Engineer: The target is the dehydratase CTB10 from Mycosphaerellaceae: MGSIGEPNRLLCWSIYVTKKPDQSEEDHHNHVSKVNAPMMIPFLKKYGIVRYTVKHNDAHSKPKQAALMAGQPEENVLAYDTVFEMIVKDIESIQTMQKDEEFLRTTIPDHFNFADMTRSKGSLTWIEEFTF

The starting design is an 81-residue minibinder: SPDEAEEFERLTNLAEAAIWYGFQEVNARGLSDEVRRELERIVRDFYATGDPRAALARLRAWYEANGMAEEFEYLVRVFER

Structure prediction before any mutation:
């Protein structure tokens, strides 16, 4: 149980990514899993990122989402292919990582191998967890 | 030539970084939709041509026009090595 001022409150930075139009769904998700996410690891460690998850929206999830969301208008369903989430204690960790020269040279350009950079969206939220 | 290929790759990576960072700056500074659309046009033309030199000339002008000349020059220096 935390108290007011407890340093345990964590932020989640989420980036919603659309695949490149000409890239297959399989190629997009394979590149994310096998290439992009692994190259992030040294930077996640270097800058103290608390947790990193990649959520894939593909042939495994889309039919189930359609079943779950049956009767919903299309605009009520988010359009994306992958969500990258970083859990951090403060945004300075992310800001500093984004200015790291090796990150800029290697990891940033790799986004063009799987993402439509004109359609990416982001959010920053607080995390509250409930156990059961 | 090997030197030409290395330079092409370097400039391509620089252009890609400048595009990515440009979208972050549009968001962080609350720049207008028109400024964002200008960057999007640069991106579409870059995808179509694969020409990093042309993209970089437009990116430099875009950064300068929006008060971000120093940010662009920083990226240039990062990619010189």
């Amino acid at each position: 149980m935390g108290s007011i001022g407890e340093p345990n409150r964590l932020l989640c930075w989420s980036i919603y990514v659309t695949k490149k139009p000409d890239q297959s769904e399989e190629d997009h998700h394979n590149h994310v899993s096998k290439v992009n996410a692994p190259m992030m690891i040294p930077f996640l460690k270097k800058y103290g990122i608390v947790r990193y998850t990649v959520k894939h929206n593909d042939a495994h999830s889309k039919p189930k989402q359609a079943a779950l969301m049956a009767g919903q208008p299309e605009e009520n369903v988010l359009a994306y292919d992958t969500v990258f989430e970083m859990i951090v204690k403060d945004i300075e960790s992310i800001q500093t990582m984004q200015k790291d020269e090796e990150f800029l040279r290697t990891t940033i350009p790799d986004h063009f191998n799987f993402a439509d950079m004109t359609r990416s969206k982001g959010s920053l939220t607080w995390i509250e967890e409930f156990t059961f | 030539s090997p030197d030409e290929a290395e330079e092409f790759e370097r400039l391509t990576n620089l252009a890609e970084a400048a595009i990515w960072y440009g979208f972050q700056e549009v968001n962080a500074r609350g720049l207008s939709d028109e400024v964002r659309r200008e960057l999007e046009r640069i991106v579409r033309d870059f995808y179509a041509t694969g020409d990093p030199r042309a993209a970089l000339a437009r990116l430099r002008a875009w950064y300068e026009a929006n008060g971000m000349a120093e940010e662009f020059e920083y990226l240039v220096r990062v990619f010189e090595r």

How does it sit?

Analyst: Every structure and binding effect here is computed, and none is measured. Residues numbered 98 and above are the target's; lower ones are the binder's unless I say otherwise.

On binder helix 1, Asn13 and Glu16 meet Pro109, Glu16 and Ile19 touch Phe112, Trp20 lies against Gln98, Ile108 and Met117, and Phe23 reaches Thr118. Helix 2 sets Glu40 and Val43 against Thr118, and Tyr47 against Phe112. Helix 4 covers Glu101, Leu104 and Arg105, and its Tyr74 hydrogen-bonds to the Lys99 backbone. Each round builds on the best design so far, the reference, and is compared with it.

Engineer: Trp20Phe shrinks the ring touching Gln98, Ile108 and Met117. Is that enhancing, neutral or detrimental for affinity?

Analyst: Neutral, by prediction, so the reference stays. Phe20 keeps Ile108 and Met117 and trades Gln98 for His111, perhaps an even exchange.

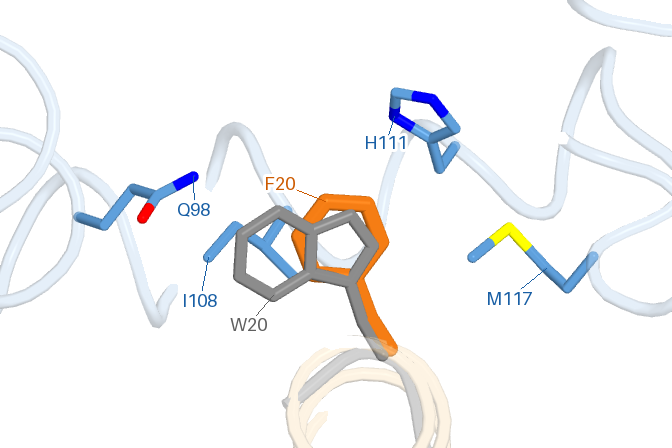
Trp20Phe is shown with the old side chain gray, the new one orange, and target Gln98, Ile108, His111 and Met117 blue. The close-ups each come from a single predicted structure, whose polar contacts are dashed; only those that persist from model to model count as bonds in the text.

Engineer: Does Tyr47Gln, removing the ring against Phe112, strengthen or weaken the complex?

Analyst: It is predicted to do neither. Gln47 makes no lasting target contact, suggesting that the ring contributes little in this design.

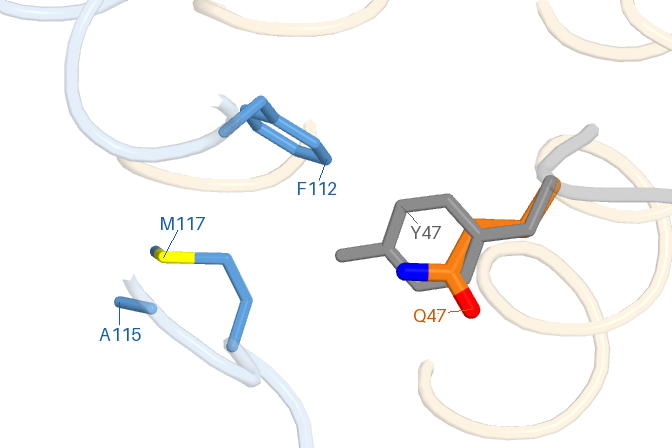
Tyr47Gln is shown with target Phe112, Ala115 and Met117.

Engineer: Ala17 on helix 1 only grazes Leu104 and Ile108. Should I prioritize Ala17Thr?

Analyst: Yes, predicted binding rises sharply, and this becomes the reference. Thr17 rests against both residues and hydrogen-bonds to the Leu104 backbone. That fit probably outweighs the contacts Leu75 and Val78 lose with Leu104.

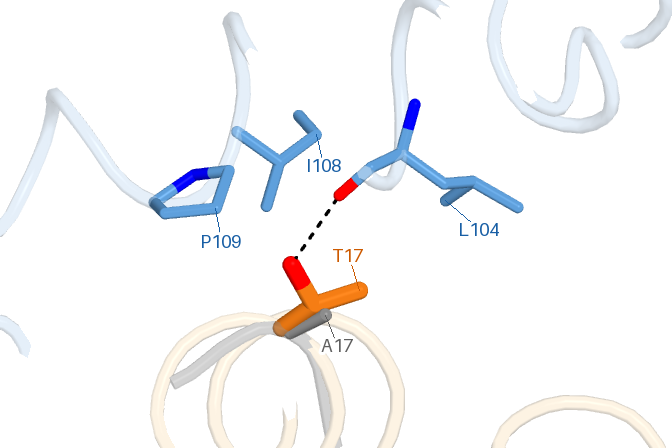
Ala17Thr is shown with target Leu104, Ile108 and Pro109.

Engineer: Arg81, at the binder's tail, forms a salt bridge with Glu101. How would you classify Arg81Pro?

Analyst: Neutral in the predictions. Pro81 has no stable target contact, so the terminal salt bridge seems dispensable.

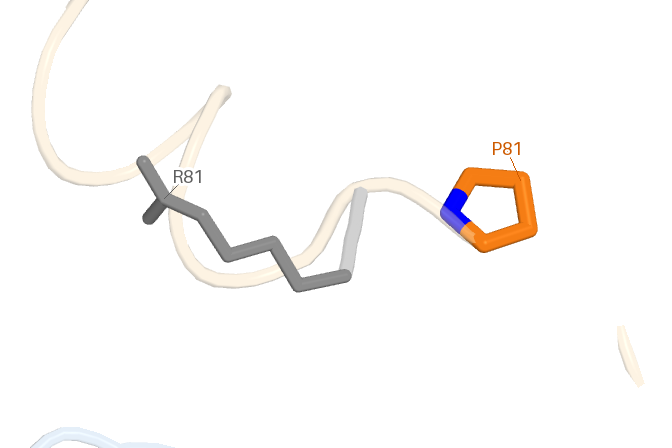
Arg81Pro is shown with the old binder laid onto the new pose and no target residue close enough to draw.

Engineer: Phe79 on helix 4 leans on Leu104 and Arg105. Does Phe79Asp strengthen or weaken the complex?

Analyst: It greatly weakens the modelled complex. Asp79 holds no steady contact, Val78 loses its packing against Arg105, and Tyr47 loses a hydrogen bond to the Ala115 backbone. A short, charged side chain is probably a poor cover for leucine and the hydrocarbon stem of arginine.

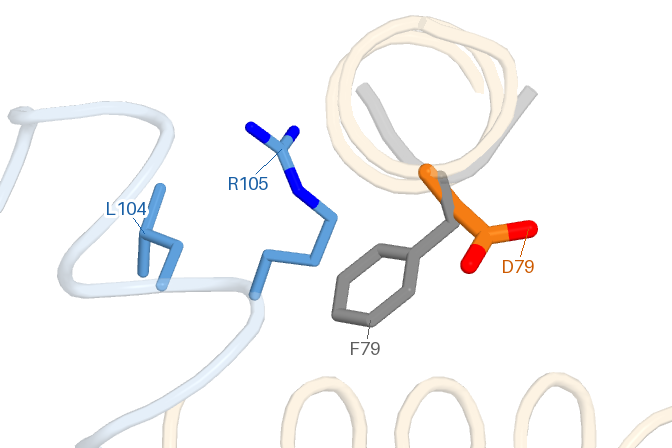
Phe79Asp is shown with target Leu104 and Arg105.

Engineer: Should I prioritize Trp20Leu, putting a branched side chain where the ring meets Gln98, Ile108 and Met117?

Analyst: No, predicted binding falls steeply. Leu20 touches Ile108, His111 and Met117, while Tyr21 gains contacts with Gln98 and Ile108. Phenylalanine had the same partners as leucine without a penalty, so contacts alone don't explain this.

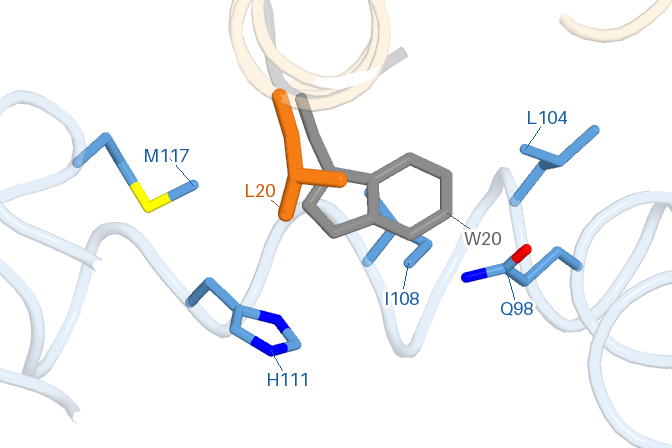
Trp20Leu is shown with target Gln98, Ile108, His111 and Met117.

Engineer: Thr17 bonds to the Leu104 backbone and touches Ile108, while Leu75 on helix 4 skims Leu104. How do you classify Thr17Val + Leu75Phe?

Analyst: Strongly detrimental, as computed. Val17 touches Leu104, Ile108 and Pro109 but lacks the hydroxyl for that bond. Phe75 meets Leu104 as Phe79 loses it, and Tyr47 loses its bond to Ala115. Either substitution could be responsible.

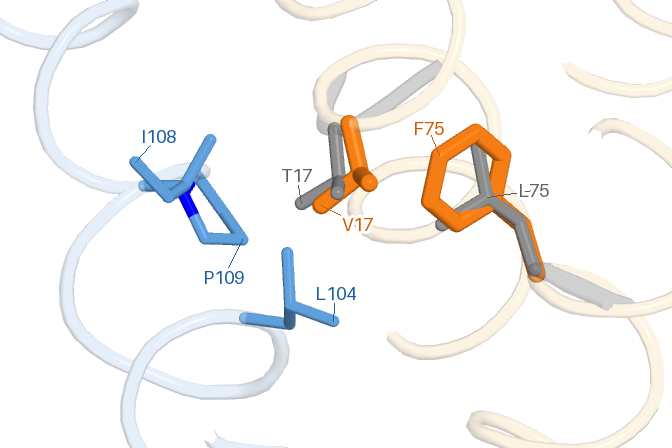
Thr17Val + Leu75Phe is shown with target Leu104, Ile108 and Pro109.

Engineer: Val78 on helix 4 sits against Glu101 and Arg105, its backbone hydrogen-bonded to Arg105. Is the complex stronger or weaker with Val78Tyr?

Analyst: Much weaker, by prediction. The variant has no reliable placement, so its contacts are unknown. The ring may be too bulky here.

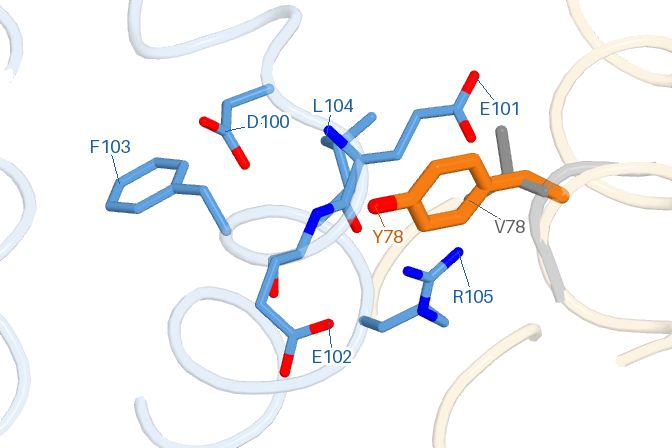
Val78Tyr is laid onto the earlier design's pose, beside target Glu101, Leu104 and Arg105.

Engineer: Does Phe79Met, replacing the ring on Leu104 and Arg105, deserve priority?

Analyst: No, expected binding falls. Met79 retains only Arg105, and Val78 loses its hold on that residue, though Trp20 gains Leu104 and Tyr74 gains Glu101. Together with the aspartate result, this suggests that the ring's shape matters as well as its hydrophobicity.

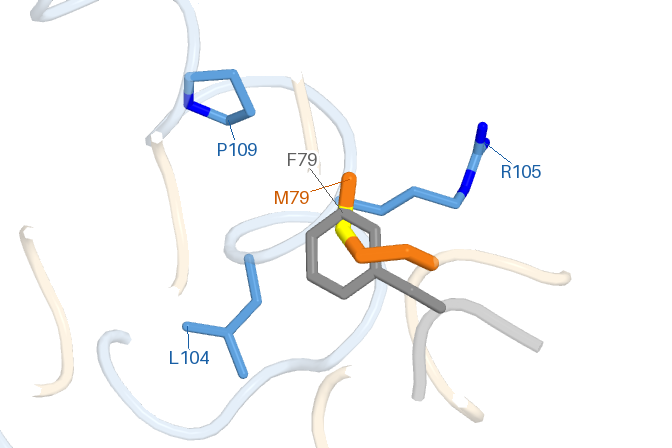
Phe79Met is shown with target Leu104, Arg105 and Pro109.

Engineer: In the reference, Tyr47 touches Phe112 and hydrogen-bonds to the backbones of Ala115 and Met117. Is Tyr47Phe enhancing, neutral or detrimental?

Analyst: Detrimental to predicted affinity. Phe47 keeps Phe112 but loses the bonds, which likely explains the cost. The neutral glutamine result came in the starting design, which lacked them.

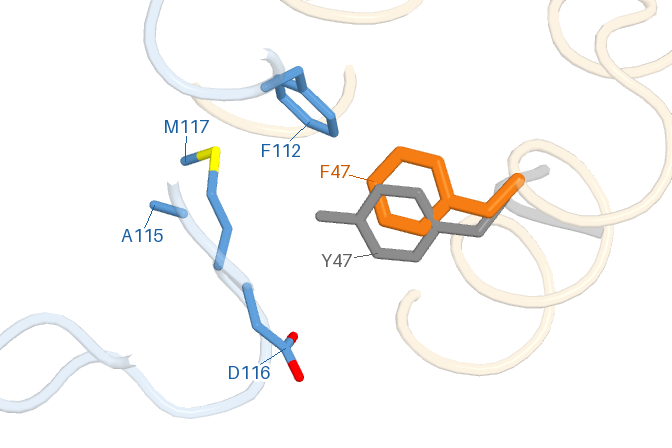
Tyr47Phe is shown with target Phe112, Ala115 and Met117.

Engineer: Leu75 only brushes Leu104. Does Leu75Val strengthen or weaken the complex?

Analyst: It weakens the predicted complex. Val75 has no consistent target contact, while Trp20 and Val78 pick up Leu104. So small a lost contact hardly explains it; valine's lower helix propensity may contribute.

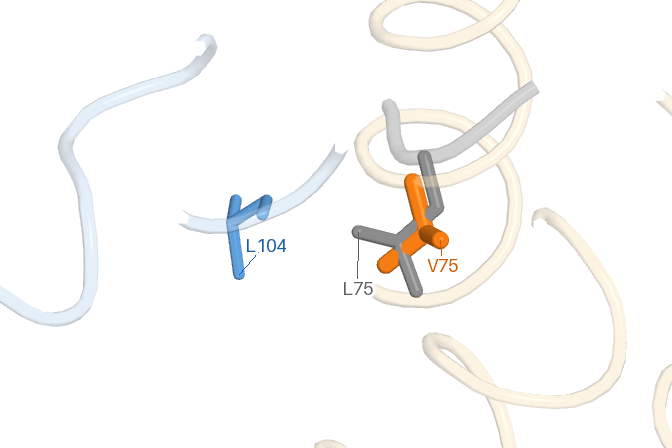
Leu75Val is shown with target Leu104.

Engineer: Asn13 touches Pro109, and Trp20 spans Gln98, Ile108 and Met117. Should I prioritize Asn13Asp + Trp20Tyr?

Analyst: No, computed binding falls. Asp13 keeps Pro109, and Tyr20 exchanges Gln98 for His111. The new charge or the smaller ring could be costly, but their effects can't be separated.

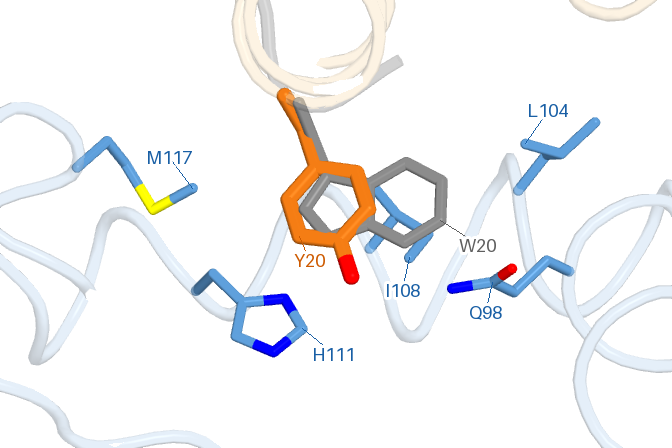
Trp20Tyr is shown with target Gln98, Ile108, His111 and Met117.

Engineer: With Thr17 present, Trp20 still has its original partners. How do you classify Trp20Phe on this reference?

Analyst: Detrimental, the predictions say. Phe20 again trades Gln98 for His111, and contacts gained by Tyr21, Phe23 and Val78 don't compensate. Thr17 may seat the helix so that the larger ring matters more.

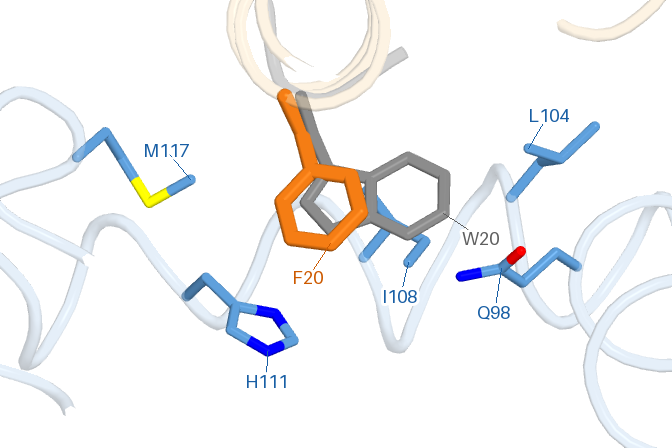
Trp20Phe is shown with target Gln98, Leu104, Ile108, His111 and Met117.

Engineer: Tyr47Glu puts a charge where tyrosine meets Phe112 and the Ala115 and Met117 backbones. Stronger or weaker?

Analyst: Stronger, as modelled, and it becomes the reference. Glu47 gives up those contacts for a salt bridge with the target's Lys20, and binder Trp20 gains His111. The charge pair plausibly repays the lost hydrogen bonds, as phenylalanine could not.

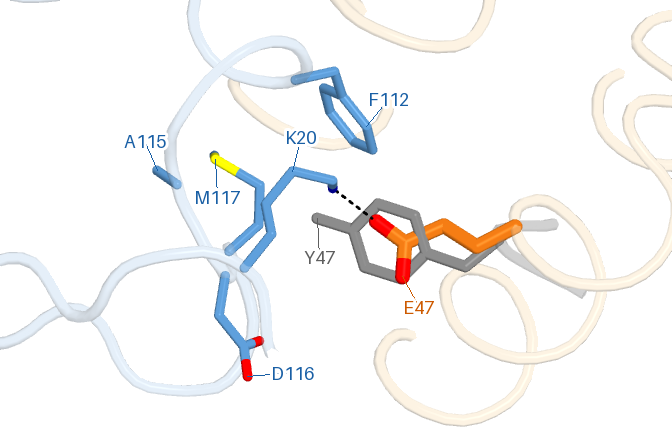
Tyr47Glu is shown with target Lys20, Phe112, Ala115, Asp116 and Met117.

Engineer: On helix 1, Glu16 contacts Pro109 and Phe112, and Tyr21 contacts Leu104. Should I prioritize Glu16Val + Tyr21Val?

Analyst: Yes, predicted binding rises, and both join the reference. Val16 adds Met117, while Val21 scarcely reaches Leu104. Ile19 shifts from Phe112 to Met117, and Phe46 and Glu47 gain Phe112, though Trp20 loses His111 and Phe23 loses Met117. Val16 may suit this nonpolar patch better than glutamate, but neither substitution can be credited alone.

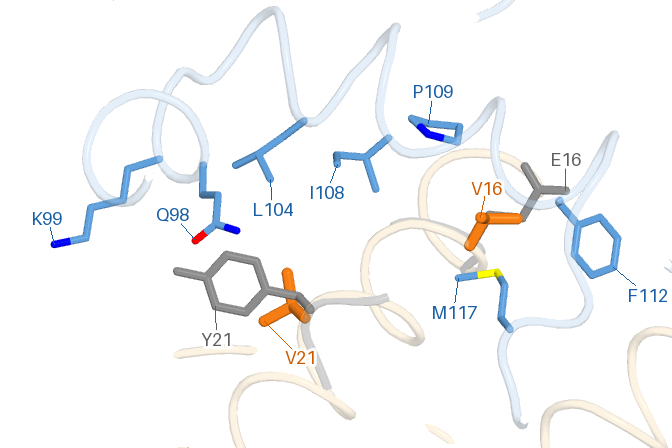
Glu16Val + Tyr21Val is shown with target Leu104, Pro109, Phe112 and Met117.

Engineer: Arg81 now has no regular partner on the target. How do you classify Arg81Ala?

Analyst: Neutral for computed affinity, so arginine stays. Ala81 just grazes Arg105, again suggesting that the tail matters little.

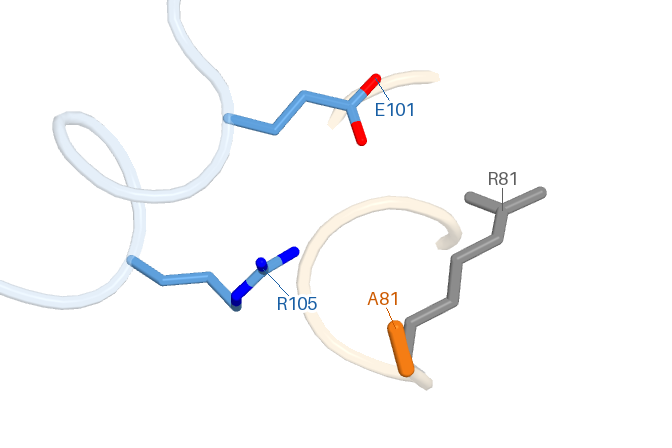
Arg81Ala is shown with target Glu101 and Arg105.

Engineer: Thr17 nestles against Leu104 and Ile108, bonded to the Leu104 backbone. Does Thr17Phe strengthen or weaken the complex?

Analyst: It is predicted to weaken it severely, and no trustworthy pose emerges. Phenylalanine cannot make that hydrogen bond and probably doesn't fit.

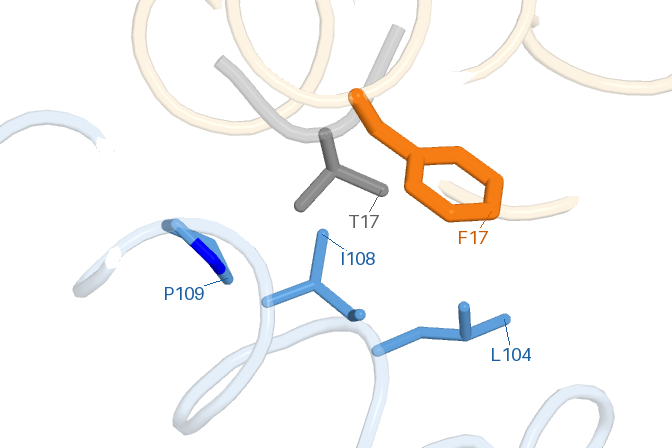
Thr17Phe is shown with target Leu104, Ile108 and Pro109.

Engineer: Should I prioritize Trp20Ala, removing the whole ring from Gln98, Ile108 and Met117?

Analyst: There is no particular reason to; predicted binding is about unchanged, and tryptophan stays. Ala20 only skims Ile108 and Met117. The contacts don't explain this tolerance, although the reference has changed since the earlier rounds at this position.

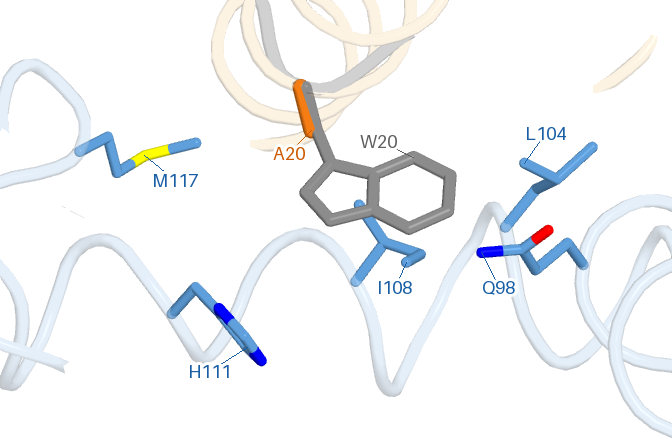
Trp20Ala is shown with target Gln98, Ile108 and Met117.

Engineer: Glu40 on helix 2 rests on Thr118. Is Glu40Tyr enhancing, neutral or detrimental?

Analyst: Detrimental, by prediction. Tyr40 still touches Thr118, so the contacts leave the reason open.

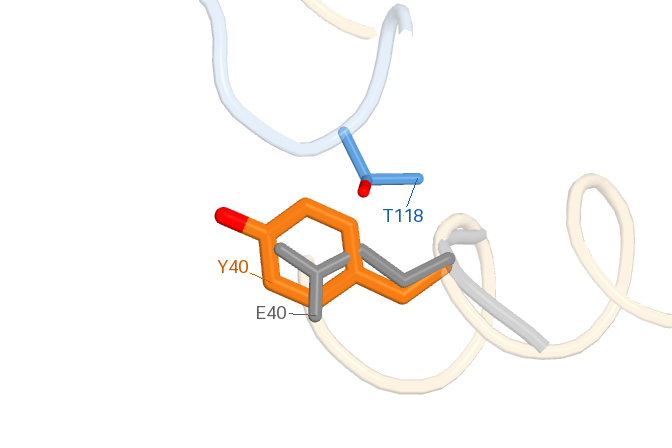
Glu40Tyr is shown with target Thr118.

Engineer: Which design is best overall?

Analyst: The one carrying Glu16Val + Ala17Thr + Tyr21Val + Tyr47Glu, with a confidently modelled interface and far better predicted binding than the start: SPDEAEEFERLTNLAVTAIWVGFQEVNARGLSDEVRRELERIVRDFEATGDPRAALARLRAWYEANGMAEEFEYLVRVFER

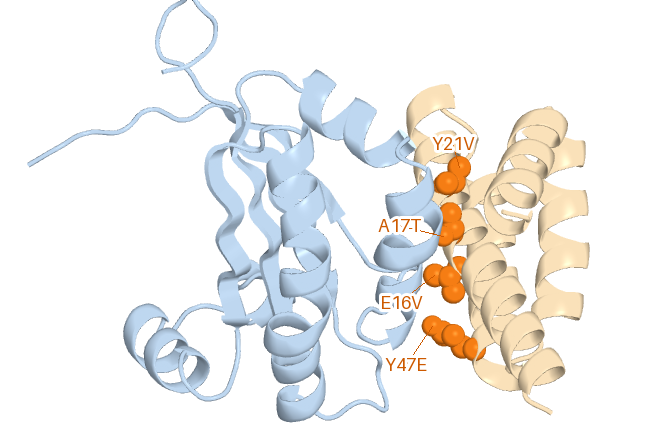
The whole final complex is shown with the target pale blue, the binder pale orange, and side chains that differ from the start as orange spheres.

Engineer: What does this target want from a binder?

Analyst: The predictions favor a small hydrogen-bond donor, threonine, at binder position 17, against target Leu104 and Ile108. On the same target helix, they favor compact Val78 and aromatic Phe79, with leucine retained at 75. Position 47 does best with a polar partner, especially as glutamate paired with target Lys20. Nearby, binder Arg44 pairs with Asp116, and glutamate is preferred to tyrosine at 40. Valines at 16 and 21 are favored together, with Val16 covering Pro109, Phe112 and Met117.

They argue against large rings at 17 or 78, aspartate or methionine at 79, and phenylalanine at 47. Position 81 appears tolerant. Nothing tried beats tryptophan at 20, but the predicted cost of replacing it depends on both the replacement and the surrounding design.